Q: The starting design is a 121-residue nanobody, and its target is a bacterial DUF6265 domain-containing protein. How does it sit?

Target: MKNLLIPFLFVLCLQANAQENKPTIDDLNFLRGYWVGDGFGGVSEEVWMPASLGRMNGIYKHMKDDQTTFMEFMDIFTVNDTIRLRLKHFNPDMTGWEEKDKYVTFTLQSVEPNKAIFKGLIYELVDPNYLKVSLKLKQKDGSVNTEVFNFRRKTL

Starting design: QVQLQESGGGLVQAGGSLRLSCAASGRGFLIPLMGWYRQAPGKERELVATILRSGYTEYADSVRGRFTIARDNAKNTVYLQMNSLNPEDTAVYYCNARALNLEDGILYNYWGQGTQVTVSS

Predicted complex (target, then binder):
Amino acid sequence: MKNLLIPFLFVLCLQANAQENKPTIDDLNFLRGYWVGDGFGGVSEEVWMPASLGRMNGIYKHMKDDQTTFMEFMDIFTVNDTIRLRLKHFNPDMTGWEEKDKYVTFTLQSVEPNKAIFKGLIYELVDPNYLKVSLKLKQKDGSVNTEVFNFRRKTL
Amino acid sequence: QVQLQESGGGLVQAGGSLRLSCAASGRGFLIPLMGWYRQAPGKERELVATILRSGYTEYADSVRGRFTIARDNAKNTVYLQMNSLNPEDTAVYYCNARALNLEDGILYNYWGQGTQVTVSS
Repeated sequence: MKNLLIPFLFVLCLQANAQENKPTIDDLNFLRGYWVGDGFGGVSEEVWMPASLGRMNGIYKHMKDDQTTFMEFMDIFTVNDTIRLRLKHFNPDMTGWEEKDKYVTFTLQSVEPNKAIFKGLIYELVDPNYLKVSLKLKQKDGSVNTEVFNFRRKTL
Repeated sequence: QVQLQESGGGLVQAGGSLRLSCAASGRGFLIPLMGWYRQAPGKERELVATILRSGYTEYADSVRGRFTIARDNAKNTVYLQMNSLNPEDTAVYYCNARALNLEDGILYNYWGQGTQVTVSS
């Protein structure tokens, strides 16, 4: 009687799954396009260029009371096998908020089809024309509130 | 962490003026938004004014034209100039800051301990 049933196929599946979970910048291409939505009690615009040469770039504009209140330049890139989103803030006159060598930085924790989870920042393409962005706000007591941006895709 | 230090409260007669100050301290933070809230006895805390790092301001209707918010970005300090005070302005005034941690991008919401403003008739 032989009991040599070793699931060799099971071992291969585990190895393939581990390799397939490593995110790339191309996994973030669902962000590309022009988006108009809410956020911070105003109107938000966000634009993402397609991934190119291992990098994605975007801009954000916040508006309230018929005026631009601030803007952002955003950069998604890889360093030491880790994907990060970094940005700088600007006044409407292009005066920067951060020092020359400082950035706000979000580290990518995971990616799924149409969803990117950075520490403190989540992008989710809910359907082809609805991008939900969630930004974490931490209170002194350790509780977490979320600012949500509901973006609709627009034609440029 | 960011710490907020308020000053400038006190007792004033109706028609008078006060200037509140709040200095934020801490390293590794950028403070996009600062503001003042107030709470009168038996009432909910309400917005008074906010100011964005760009200088964009918002005011509650009850204080518009009488109060002026300003900030000094180099000192991370917000000011509230309160003119033409009336007894309904009596409250504890709280400084608020929404701060970005530059290393993790998380917005943190900080409150001061409050400063009492009392307007006598």

A: The structures and binding changes here are all computed predictions, not laboratory measurements. Numbering is sequential along each chain rather than by an antibody scheme.

In CDR1, binder Leu30 and Pro32 rest against target Trp97, as does binder Arg53 in CDR2. The rest of CDR2 meets target Lys64, Asp65, Gln67 and Thr69. CDR3 forms backbone hydrogen bonds with two target strands, at Thr105 and at Lys136 and Lys138, while its leucines cover nearby hydrophobic side chains.

Q: Tell me whether the design with binder mutations Ser54Asp and Tyr56Trp gains or loses affinity.

A: It loses a great deal of predicted affinity. Originally, binder Ser54 hydrogen-bonds to the backbone of target Thr69, while binder Tyr56 lies against target Lys64, Gln67 and Thr69 and hydrogen-bonds to target Asp65. The variant cannot be placed reliably, so the added charge, the larger ring or both could be responsible.

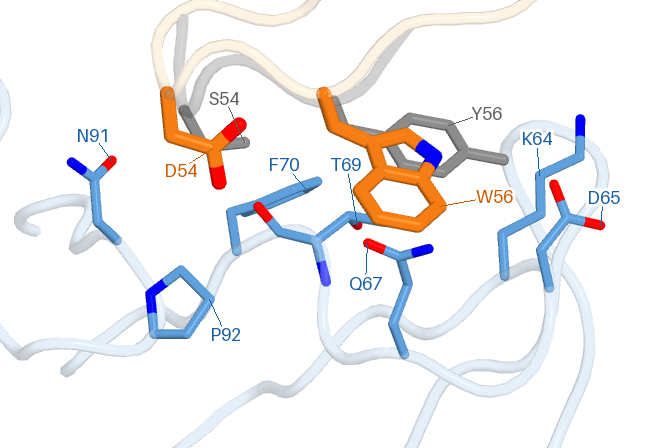
Ser54Asp and Tyr56Trp, overlaid on the earlier pose near target Lys64, Asp65 and Thr69, with old side chains gray, new ones orange and target residues blue. Throughout, dashed lines are the polar contacts of just the one model drawn; the discussion ignores those that don't recur across predictions.

Q: What is the expected binding outcome of Pro32Leu with Ile106Val?

A: Probably much diminished binding. Binder Leu32 still touches target Trp97, but binder residue 106 shifts from target Lys136 to Lys138, and binder Leu107 leaves target Phe40. Losing proline's rigidity or shortening isoleucine might unsettle the loops, though their effects cannot be separated.

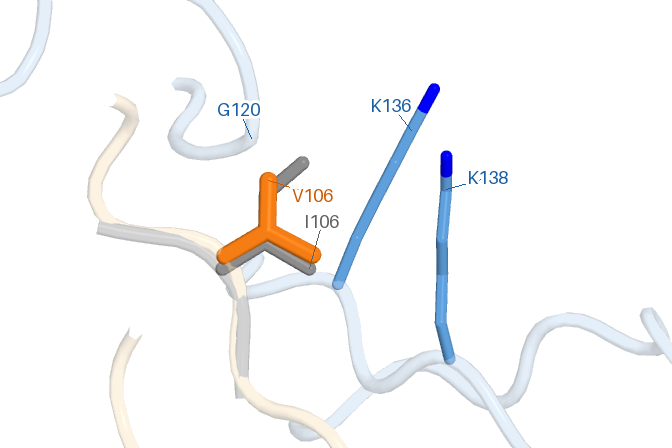
Ile106Val beside target Gly120, Lys136 and Lys138.

Q: What's the verdict on Tyr56Gln with Asp104Thr?

A: Unfavourable, with far weaker predicted binding. Glutamine removes the CDR2 ring that lies across target Lys64, Gln67 and Thr69, and threonine replaces a CDR3 acid touching target Lys119. Losing the ring's broad surface is a plausible cost, but there is no dependable pose to confirm it.

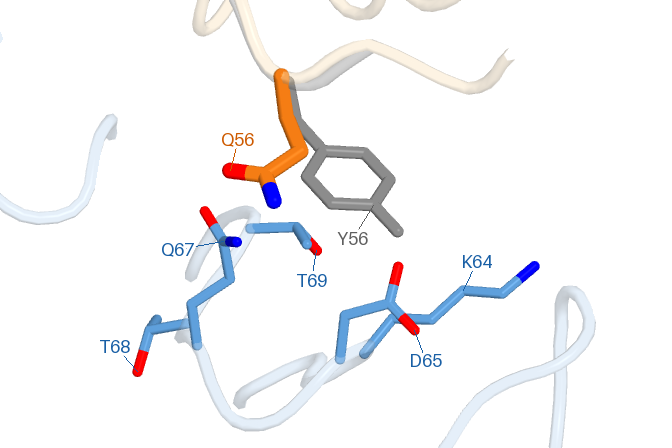
Tyr56Gln, overlaid on the earlier pose near target Lys64, Asp65, Gln67 and Thr69.

Q: Do Leu52Arg and Asp104Ser make this a better or a worse binder?

A: A much worse binder, by prediction. Binder Leu52, in CDR2, originally rests on target Thr69, and binder Asp104 on target Lys119. A long, charged arginine may fit poorly in the leucine's place, but the variant's position is uncertain and neither mutation is isolated.

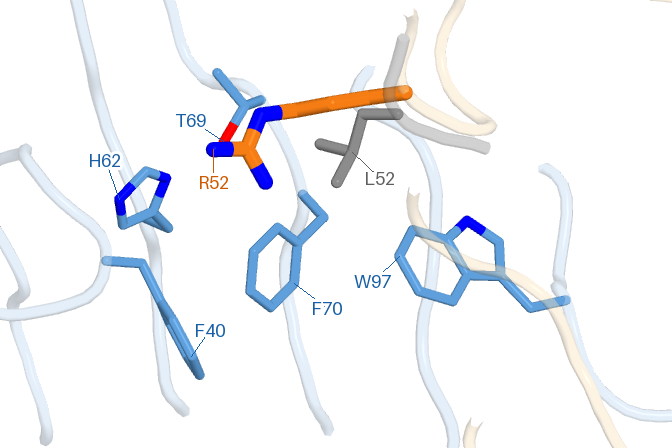
Leu52Arg with target Phe40, His62, Thr69, Phe70 and Trp97.

Q: Describe how the design with Ser54Thr and Tyr108Pro binds compared with the running best.

A: It is predicted to bind more weakly, so the starting design stays. Binder Thr54 gives up serine's hydrogen bond to target Thr69 and meets target Asn91 and Trp97. In CDR3, Pro108 only grazes target Lys138, where tyrosine packs against it. Despite some new contacts elsewhere, binder Leu102 and Gly105 lose their backbone bonds to target Thr105, which may outweigh the gains.

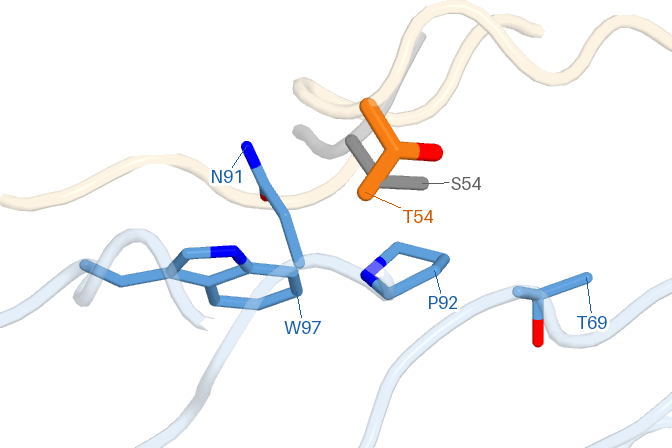
Ser54Thr among target Thr69, Asn91, Pro92 and Trp97.

Q: Would Arg53Tyr with Asp104Thr make the binder better?

A: Probably, yes. Predicted binding improves, and both mutations enter the running best. Binder Tyr53 keeps arginine's contact with target Trp97 and adds a hydrogen bond to its backbone. Binder Thr104 only brushes target Thr105, Phe106 and Lys119, while binder Ile106 and Leu107 lose contact with target Lys136 and Phe40, respectively. An aromatic, hydrogen-bonding partner for the tryptophan is an appealing explanation, but the gain belongs to the pair.

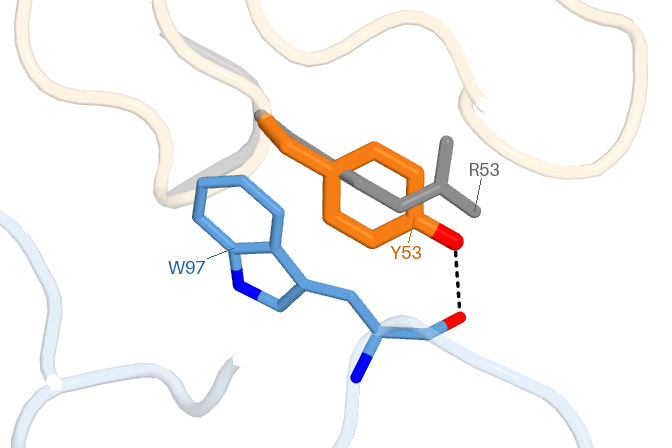
Arg53Tyr beside target Trp97.

Q: Tell me whether adding Tyr56Phe and Asn101His gains or loses affinity.

A: It gains predicted affinity, and both are carried forward. Binder Phe56 keeps the ring against target Lys64, Gln67 and Thr69, and now packs against target Asp65 instead of hydrogen-bonding to it. That suggests the hydroxyl is dispensable. Binder residue 101, in CDR3, has no lasting target contact before or after, though an indirect contribution remains possible.

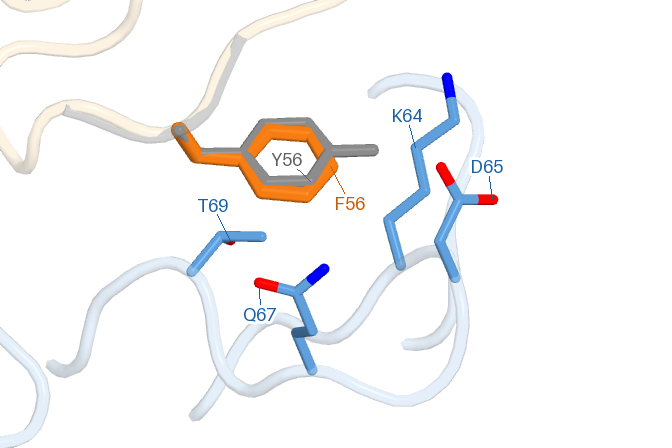
Tyr56Phe with target Lys64, Asp65, Gln67 and Thr69.

Q: What is the expected binding outcome of Leu100Lys?

A: Probably diminished binding. This CDR3 lysine keeps leucine's contact with target Val104 and also touches and hydrogen-bonds to target His89. Binder Leu30 reaches target His89 too, and binder Ile106 reaches target Lys119. These added contacts don't explain the loss; partly burying a positive charge may cost more than they return.

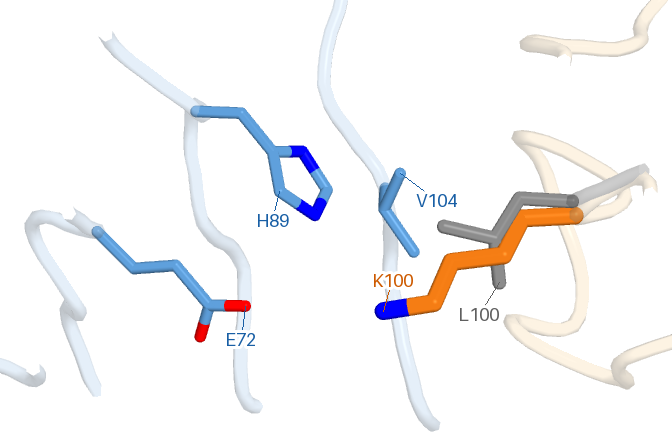
Leu100Lys near target Glu72, His89 and Val104.

Q: What's the verdict on Leu100Gln?

A: Favourable: predicted binding improves, making this the running best. Binder Gln100 still rests on target Val104. Binder Leu30 trades target Glu98 for His89, and binder Ile106 gains target Lys119, but both new contacts also appear with lysine, so they cannot explain the result alone. This spot may prefer a polar but uncharged side chain.

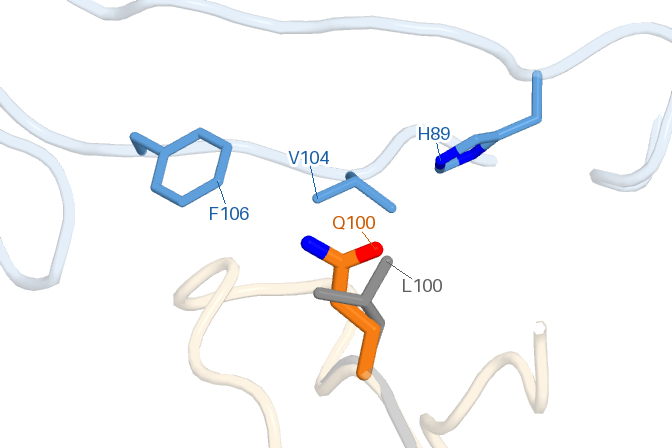
Leu100Gln near target His89, Val104 and Phe106.

Q: Does Asn109Leu turn this into a better or a worse binder?

A: Neither; predicted binding stays comparable, and asparagine is retained. At this CDR3 position, leucine loses the hydrogen bond to target Gln139 and the contact with target Leu137. It still touches target Gln139 and keeps the backbone bond to target Lys138, so the backbone may matter more than the side chain here.

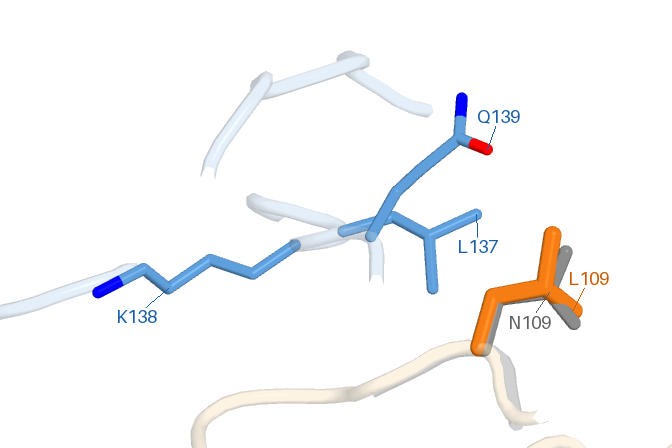
Asn109Leu alongside target Leu137, Lys138 and Gln139.

Q: Describe how the design with Leu102Val and Tyr108Asp binds compared with the running best.

A: It is modelled as binding far more weakly. In CDR3, Val102 keeps the backbone bond to target Thr105 but loses leucine's contact with target Val104. Binder Asp108 still touches target Lys138, with no salt bridge appearing, and binder Phe56 loses target Asp65. Both mutations remove nonpolar surface, and either could account for the drop.

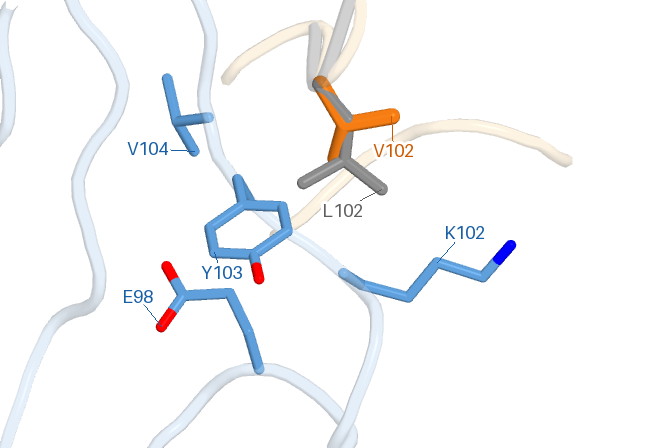
Leu102Val near target Glu98, Lys102, Tyr103 and Val104.

Q: Would Ser54Gln with Leu102Ile make the binder better?

A: Probably not; the prediction looks worse. Binder Gln54 meets target Asn91 and Pro92 but lacks serine's bond to target Thr69. Binder Ile102 keeps its backbone bond to target Thr105 but, like valine, misses target Val104. Branching close to the backbone may suit that contact poorly, although either loss could matter.

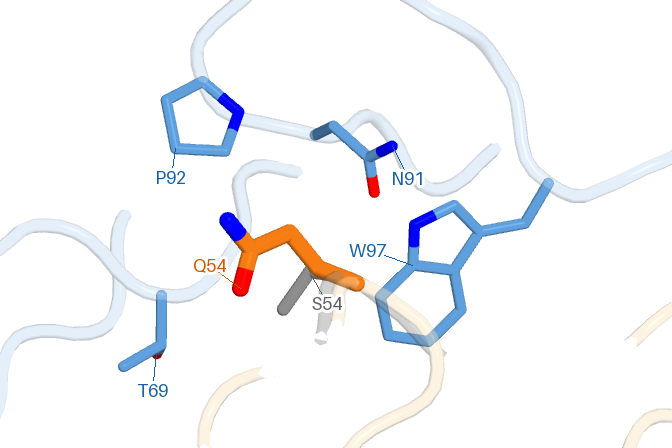
Ser54Gln among target Thr69, Asn91, Pro92 and Trp97.

Q: Tell me whether the design with Leu102Phe and Gly105Asn gains or loses affinity.

A: It loses predicted affinity by a wide margin. Binder Phe102 lies against target Lys102, giving up both target Val104 and the backbone bond to target Thr105. Binder Asn105 hydrogen-bonds to that threonine's backbone, but glycine's backbone-to-backbone pairing is gone. Binder Tyr53 and Asn109 also lose hydrogen bonds to target Trp97 and Gln139, respectively, suggesting that extra bulk in CDR3 disturbs the wider fit.

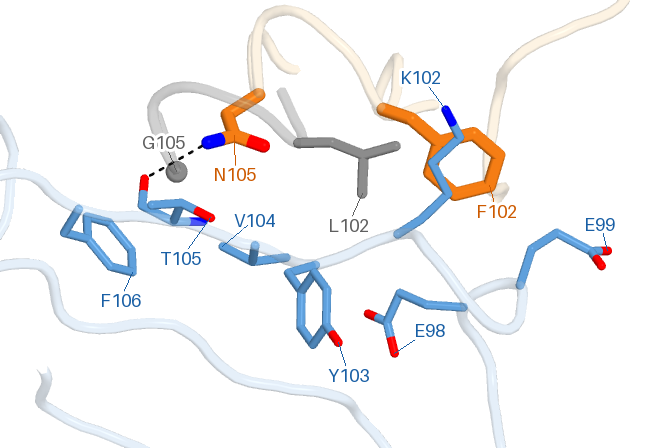
Leu102Phe and Gly105Asn with target Lys102, Val104 and Thr105.

Q: What is the expected binding outcome of Gly105Phe alone?

A: Probably greatly diminished binding. The new ring touches target Thr105, Phe106 and Lys119, but the backbone bond to target Thr105 disappears. Binder Leu102 slips from target Val104 to Lys102, and binder Arg98 leaves target Leu137. Glycine's small size and backbone freedom likely let CDR3 pair closely with this strand.

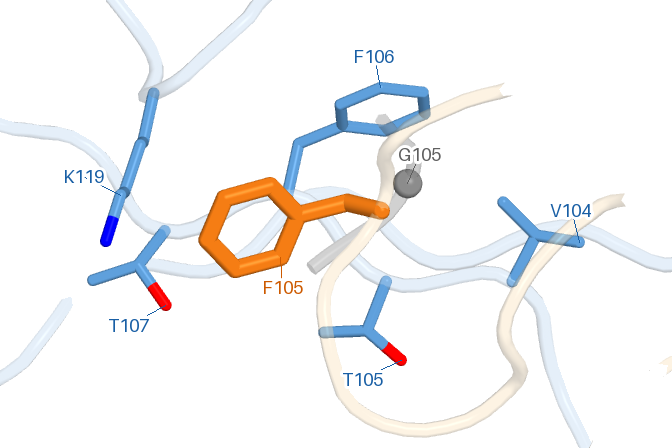
Gly105Phe near target Val104, Thr105, Phe106 and Lys119.

Q: What's the verdict on Ser54Asp with Glu58Leu?

A: Unfavourable, with much weaker predicted binding. The pair replaces the serine bonded to target Thr69 and removes the salt bridge from binder Glu58, also in CDR2, to target Lys64. Any relief of repulsion between that glutamate and target Asp65 seems insufficient. The variant has no trustworthy placement, so its contacts are unknown.

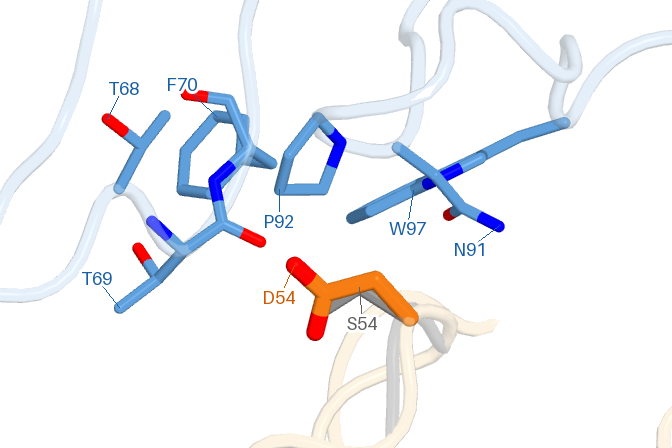
Ser54Asp, overlaid on the earlier pose near target Thr69, Asn91, Pro92 and Trp97.

Q: Does Ser54Glu alone make a better or a worse binder?

A: A worse binder, as predicted. Binder Glu54 touches target Thr69, Asn91 and Pro92 but lacks the hydrogen bond to the threonine's backbone. Designs with neutral replacements also fare worse, albeit alongside other mutations, so the loss of serine's compact hydrogen bond is a more general explanation than charge.

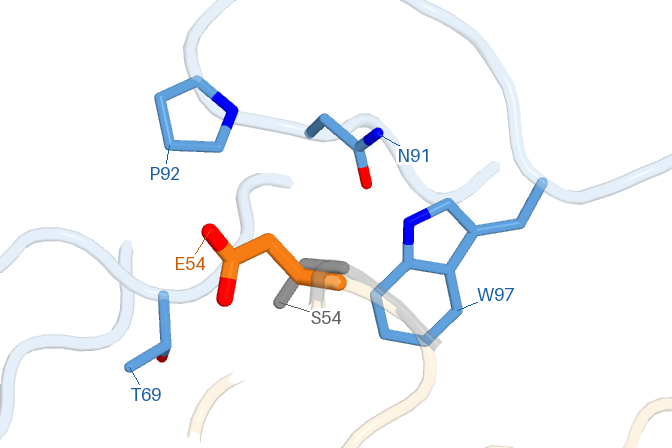
Ser54Glu among target Thr69, Asn91, Pro92 and Trp97.

Q: Which design is best overall?

A: The one carrying Arg53Tyr, Tyr56Phe, Leu100Gln, Asn101His and Asp104Thr. It is predicted to bind far better than the start, with a confidently modelled interface.

Final design: QVQLQESGGGLVQAGGSLRLSCAASGRGFLIPLMGWYRQAPGKERELVATILYSGFTEYADSVRGRFTIARDNAKNTVYLQMNSLNPEDTAVYYCNARAQHLETGILYNYWGQGTQVTVSS

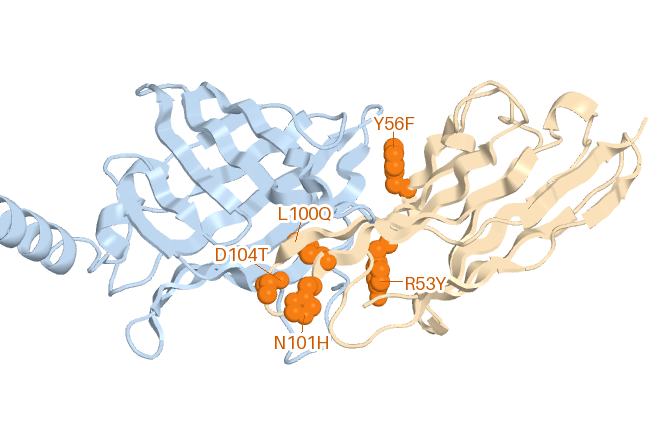
The whole final complex, with the target pale blue, the binder pale orange and side chains that differ from the start as orange spheres.

Q: What does this target want from a binder?

A: The predictions favor aromatic rings in CDR2, with Tyr53 against target Trp97 and Phe56 across target Lys64, Asp65, Gln67 and Thr69, though each shares its gain with a partner mutation. Around them, they favor keeping binder Leu30 and Pro32 on that tryptophan, binder Leu52 and the small, hydrogen-bonding Ser54 at target Thr69, and the acidic binder Glu58 at target Lys64.

In CDR3, they favor backbone pairing with target Thr105 and Lys138, supported by glycine at binder position 105, leucines at 102 and 107, and tyrosine at 108. Neutral, polar glutamine suits binder position 100, while 109 accepts asparagine or leucine.

The clearest things to avoid in the binder are bulk at 105, lysine at 100 and glutamate at 54. Paired mutations also caution against other replacements of binder Ser54 or Leu102, and against losing the rings at 56 and 108. Extra side-chain contacts do not appear to compensate for lost hydrogen bonds to the backbone of target Thr69 or Thr105.